# Side-chain swaps in a nanobody against an Activator of Hsp90 ATPase homologue

The target was the Activator of Hsp90 ATPase homologue 1/2-like C-terminal domain-containing protein from Bacteroidia bacterium.

Target sequence: MSTGFVISMKYVLYGSPKQVYEALTDSGAIEQWSNSKGTLEAKKEGDFNWFDGWASGTVVAVDKNKSLQFTWKASNWGKKTKESMVNIQLNDHAAGTEVILTHADLPNADEQKKHRNGWVDYVLDPLNDYFSFKMAAN

Starting nanobody (numbered sequentially, as is the target): QVQLVESGGGLVQSGDSLRLSCTASGRISLAINRGWYRQAPGKRRELVADIRPFAYINYADSVKGRFTISRDNTKDTVYLQMNSLKPEDTAVYYCNANSELLKLDYWGKGTQVTVSS

All structures and changes in binding were computational predictions, and none was confirmed by measurement.

## Phe54→Val

In the starting design, the initial reference, Phe54 of the nanobody's CDR2 lay against target residues Phe51, Trp54, Trp72, His115, Gly118, Trp119 and Tyr122. With valine there, predicted affinity decreased sharply. No reliable binding pose emerged, probably because valine was too small for this aromatic pocket.

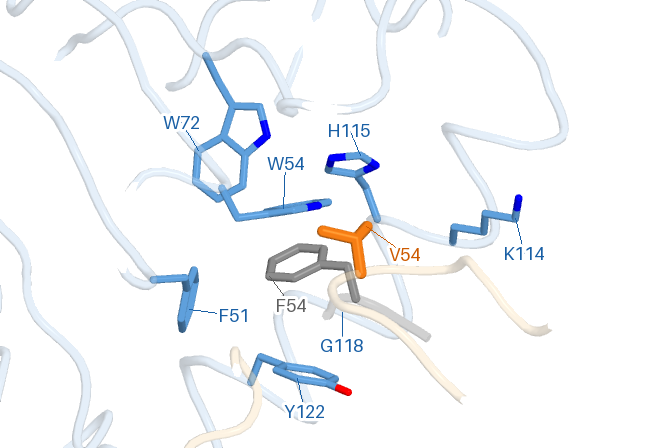
Phe54→Val overlaid on the reference pose, with the old side chain gray, the new one orange and target residues, including Phe51, Trp54 and Trp72, blue. Dashes in these pictures mark polar contacts in a single prediction; some don't hold up in repeat predictions, and the text doesn't count them.

## Phe54→Met

Methionine was next placed in the pocket occupied by Phe54. This candidate scored far below the reference. Its placement was also uncertain, suggesting that a flexible hydrophobic chain could not replace a flat ring.

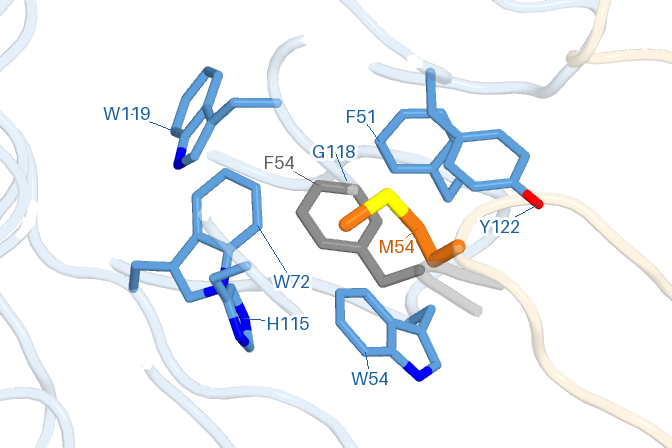
Phe54→Met among target Phe51, Trp54, Trp72 and Tyr122.

## Leu102→Phe

Leu102, in CDR3, rested on target Asp52. The swap to phenylalanine was predicted to impair binding. The ring kept that contact, while in CDR1 Ile28 gained a backbone hydrogen bond to target Asn35, Arg27 lost its bond to target Trp33, and Leu30 left target Pro126. These mixed changes offered no clear explanation.

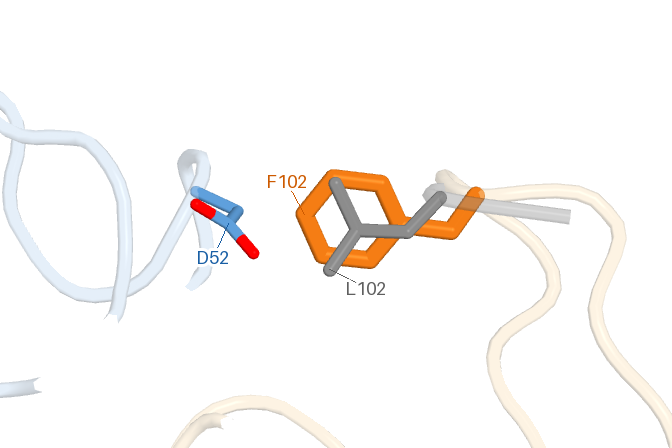
Leu102→Phe beside target Asp52.

## Leu30→Asp

Leu30, in CDR1, formed a backbone hydrogen bond with target Ser34 and packed against Ser34, Phe51, Tyr122 and Pro126. Aspartate left predicted affinity essentially unchanged, and the reference was retained. Asp30 bonded to target Asn35 through both backbone and side chain, while nanobody Arg27 and Asn73 lost hydrogen bonds. The new polar contacts may have offset the losses.

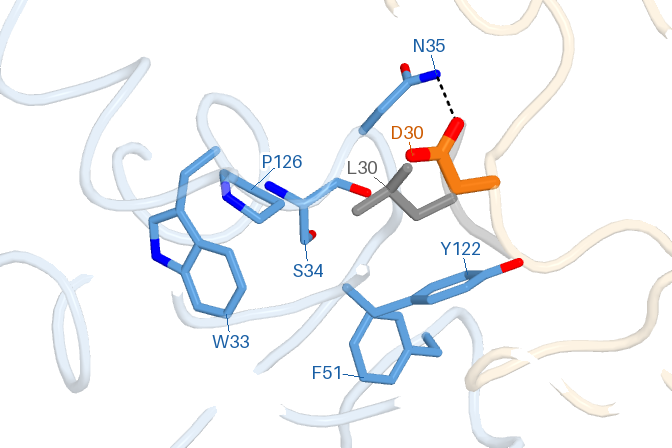
Leu30→Asp near target Ser34, Asn35, Phe51 and Tyr122.

## Leu101→Pro

Leu101, in CDR3, also lay against target Asp52. The proline candidate scored level with the reference and was not adopted. Pro101 made no persistent contact with the target, so the leucine contact probably contributed little.

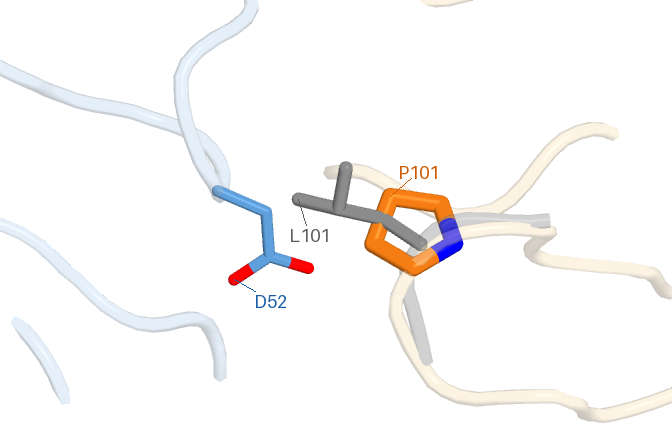
Leu101→Pro with target Asp52.

## Ala55→Asp

Ala55, in CDR2, only grazed target Tyr122. With aspartate, predicted affinity increased, and the candidate became the reference. Asp55 packed against Tyr122 and hydrogen-bonded to it, which apparently outweighed the nearby negative charge of target Asp121. Elsewhere, nanobody Phe54 lost contact with target Trp119, and Arg27 lost its bond to target Trp33.

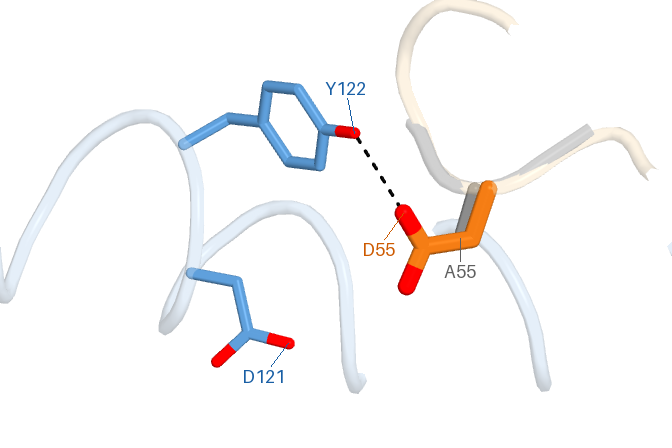
Ala55→Asp next to target Asp121 and Tyr122.

## Pro53→Ile and Leu101→Met

This candidate combined isoleucine for Pro53, which touched target Trp54 from CDR2, with methionine for Leu101, which touched target Asp52. It was superior by the score, and both swaps were carried forward. Ile53 reached target Phe51 and Tyr122 as well as Trp54, whereas Met101 kept the existing contact. Broader hydrophobic packing was a plausible cause, although this comparison could not separate the swaps.

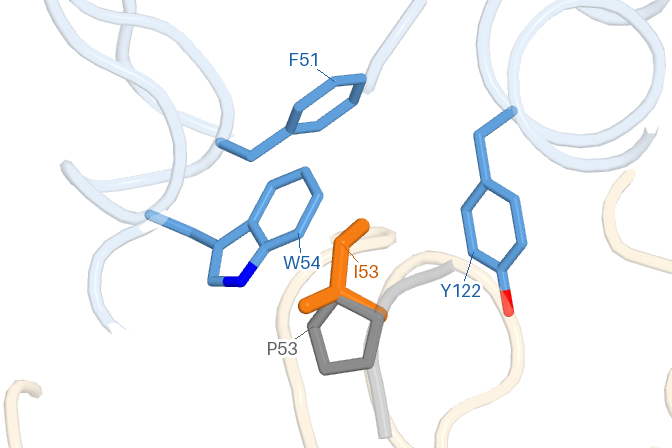
Pro53→Ile with target Phe51, Trp54 and Tyr122.

## Ile53→Met

Ile53, now against target Phe51, Trp54 and Tyr122, was changed to methionine. Predicted affinity decreased. Met53 touched the same residues, but the neighboring nanobody Phe54 lost contact with target Phe51. The longer, more flexible chain may have disturbed the fit of that ring.

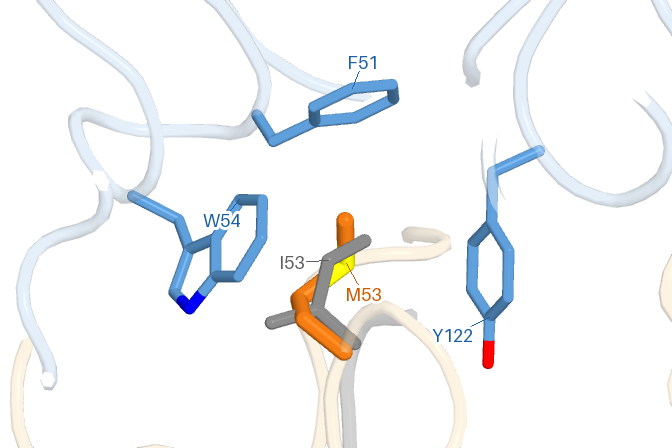
Ile53→Met with target Phe51, Trp54 and Tyr122.

## Phe54→Tyr

Tyrosine added a hydroxyl to Phe54, which contacted target Phe51, Trp54, Trp72, His115, Gly118 and Tyr122. The candidate scored below the reference, though less severely than the valine and methionine candidates had. Tyr54 preserved all these contacts. The ring therefore seemed to fit, but burying its hydroxyl without a hydrogen-bond partner was probably costly.

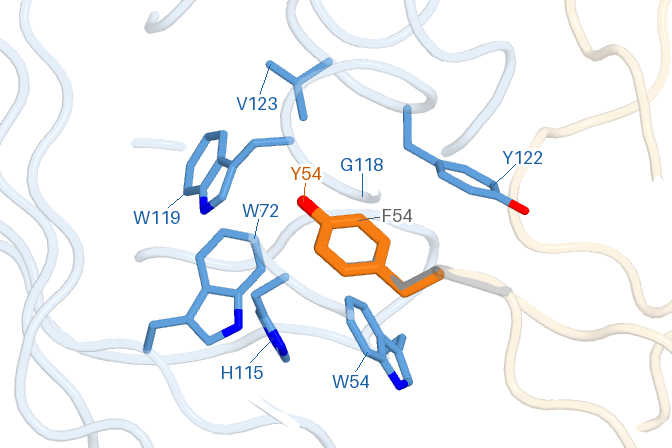
Phe54→Tyr among target Trp54, Trp72, His115 and Tyr122.

## Arg52→Leu and Phe54→His

Two CDR2 residues were swapped together: Arg52, in marginal contact with target Tyr122, became leucine, and Phe54, in the aromatic pocket, became histidine. The pair was predicted to impair binding severely. No dependable pose was obtained. A smaller, polar ring in the pocket was a likely cause, but Leu52 could also have contributed.

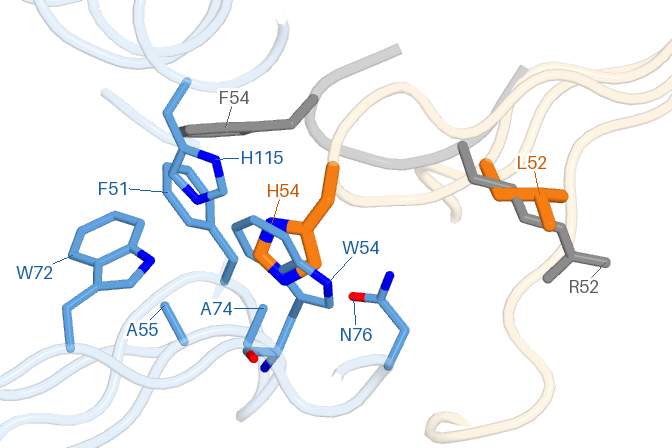
Arg52→Leu and Phe54→His overlaid on the reference pose, near target Phe51, Trp54, Trp72 and His115.

## Ile53→Leu and Leu102→Ile

Leucine replaced Ile53, which met target Phe51, Trp54 and Tyr122, and isoleucine replaced Leu102, by then only brushing target Asp52. This candidate was inferior by the score. Both positions kept their partners, but framework Asn73 lost its hydrogen bond to the backbone of target Asp121, and nanobody Met101 left target Asp52. Side-chain branching may have mattered, though neither swap was tested alone.

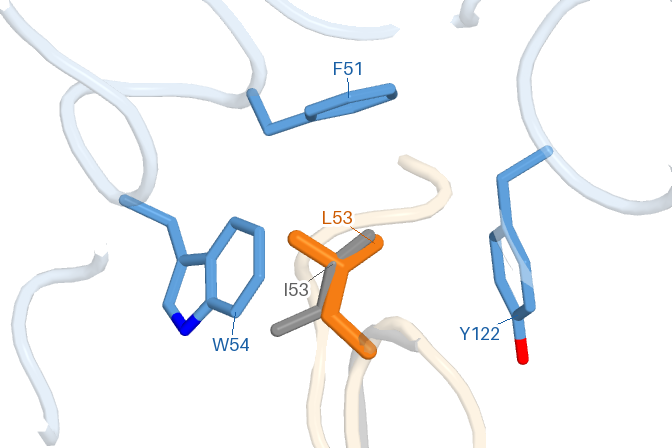
Ile53→Leu with target Phe51, Trp54 and Tyr122.

## Tyr56→Glu

Tyr56, in CDR2, packed against target Trp54, Asn76, Glu111 and Lys114 and hydrogen-bonded to Glu111. The swap to glutamate decreased predicted affinity. Glu56 made only a hydrogen bond to target Asn76, and nanobody Arg27 and Met101 also lost contacts. Removing the ring and placing an acid near target Glu111 were probably both unfavorable.

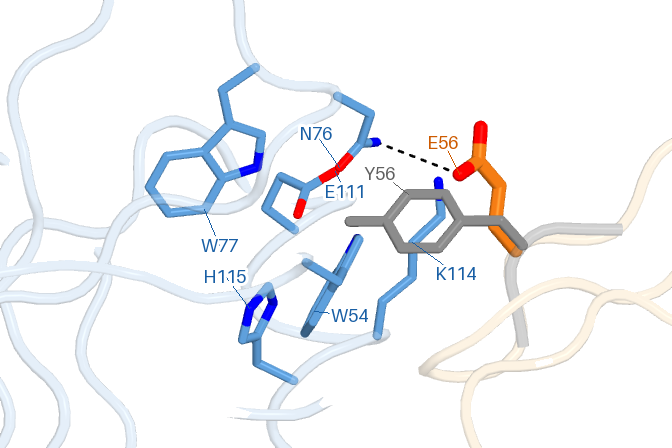
Tyr56→Glu near target Trp54, Asn76, Glu111 and Lys114.

## Leu30→Ala

Leu30, still bonded to the backbone of target Ser34 and touching Phe51, Tyr122 and Pro126, was shortened to alanine. The swap was predicted to improve binding and entered the reference. Ala30 gave up those contacts to rest on target Asn35 and bond with its backbone, while nanobody Met101 reached target Gly53. Aspartate had shifted similarly without a gain, so a small residue may have let CDR1 settle here, with alanine avoiding the cost of a charge.

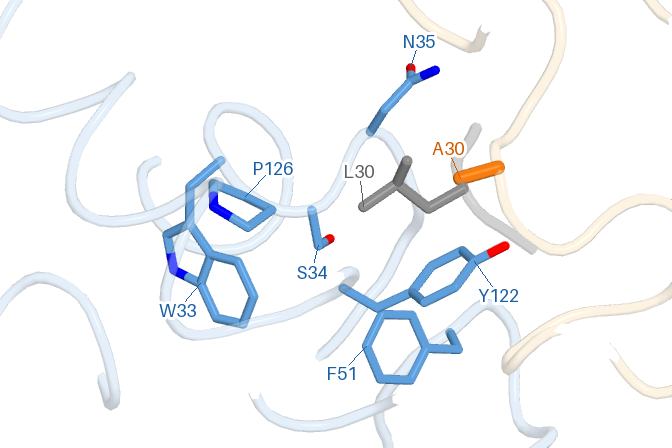
Leu30→Ala near target Ser34, Asn35, Phe51 and Tyr122.

## Ile57→Pro

Ile57, in CDR2, had no stable contact with the target. With proline in its place, the candidate scored below the reference. Pro57 lightly touched target Lys114, and framework Asn73 gained a hydrogen bond to target Tyr122. These contacts did not explain the decline; proline may have strained the backbone next to nanobody Tyr56.

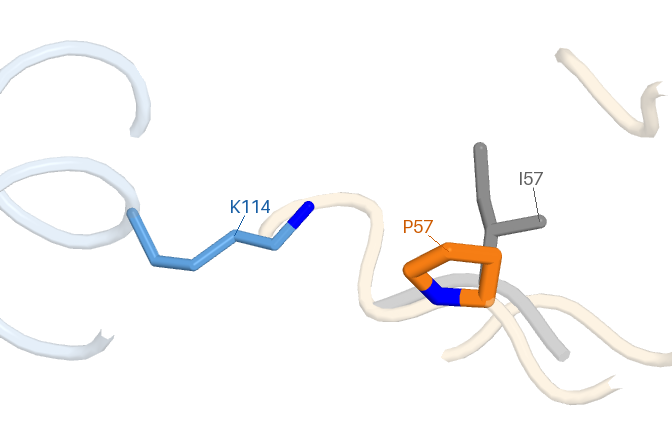
Ile57→Pro beside target Lys114.

## Met101→Leu

Met101, now resting on target Gly53, was returned to leucine. Predicted affinity held about steady, and methionine was kept. Leu101 made the same contact. This equivalence suggested that Ile53 had supplied most of the earlier paired gain, although the reference had since acquired Ala30.

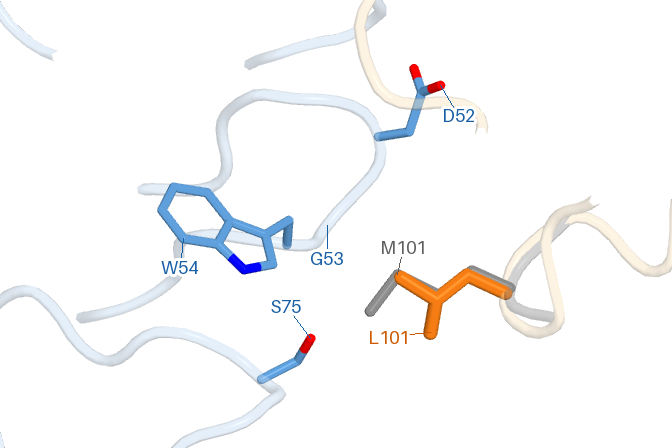
Met101→Leu near target Asp52, Gly53, Trp54 and Ser75.

## Phe54→Leu

Leucine was substituted for Phe54, whose target partners included Phe51, Trp54, Trp72 and Tyr122. The candidate was far inferior by the score. Leu54 touched target Trp54, Lys114, His115, Gly118 and Tyr122 but missed Phe51 and Trp72, and nanobody Asp55 no longer packed on Tyr122. Again, a non-aromatic side chain appeared unable to fill the pocket.

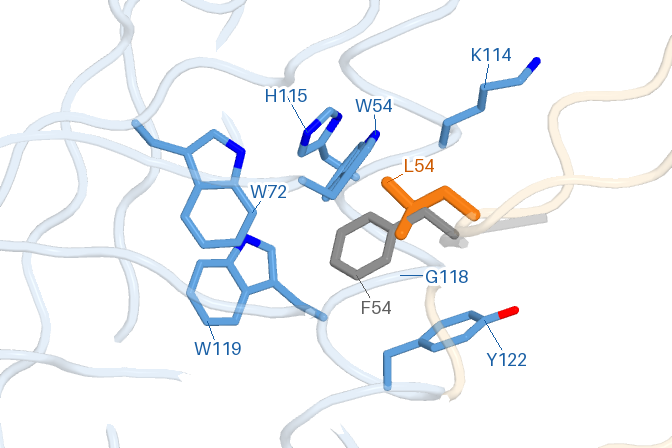
Phe54→Leu among target Trp54, Trp72, His115 and Tyr122.

## Arg52→Phe

Nanobody Arg52, which only skimmed target Tyr122, was exchanged for phenylalanine. The candidate scored on a par with the reference and did not replace it. Phe52 packed against target Trp54, and nanobody Met101 regained target Asp52, but these additions evidently brought little net benefit.

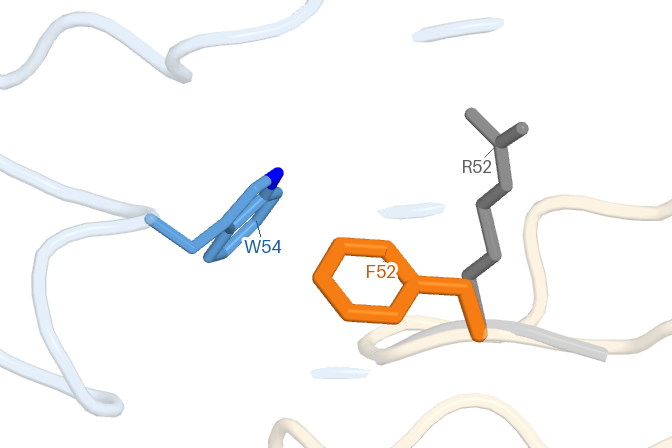
Arg52→Phe beside target Trp54.

## Final design and the target's preferences

The best design carried Leu30→Ala, Pro53→Ile, Ala55→Asp and Leu101→Met. It scored far above the starting nanobody, and its interface was predicted with confidence.

Final sequence: QVQLVESGGGLVQSGDSLRLSCTASGRISAAINRGWYRQAPGKRRELVADIRIFDYINYADSVKGRFTISRDNTKDTVYLQMNSLKPEDTAVYYCNANSEMLKLDYWGKGTQVTVSS

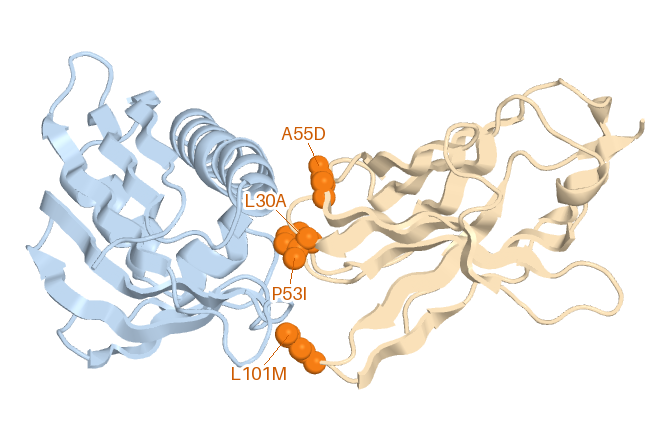
The final complex, with the target pale blue, the nanobody pale orange and the side chains that differ from the start as orange spheres.

The predictions favored an interface centered on nanobody positions 53 to 56. Position 54 needed phenylalanine in the pocket formed by target Phe51, Trp54, Trp72, His115, Gly118 and Tyr122. Beside it, the preferred residues were a β-branched isoleucine at 53, an aspartate at 55 bonded to target Tyr122, and a tyrosine at 56 for packing and a hydrogen bond to target Glu111.

In CDR1, a small, uncharged residue was favored at 30, with its backbone bonded to target Asn35. In the final model, nanobody Arg27 also formed a salt bridge with target Glu31, and Ser29 bonded to target Asp52. Nanobody positions 52 and 101 tolerated the single swaps tried there.

The predictions argued most strongly against non-aromatic side chains at nanobody position 54. They also disfavored tyrosine there, methionine at 53, glutamate at 56, proline at 57 and phenylalanine at 102.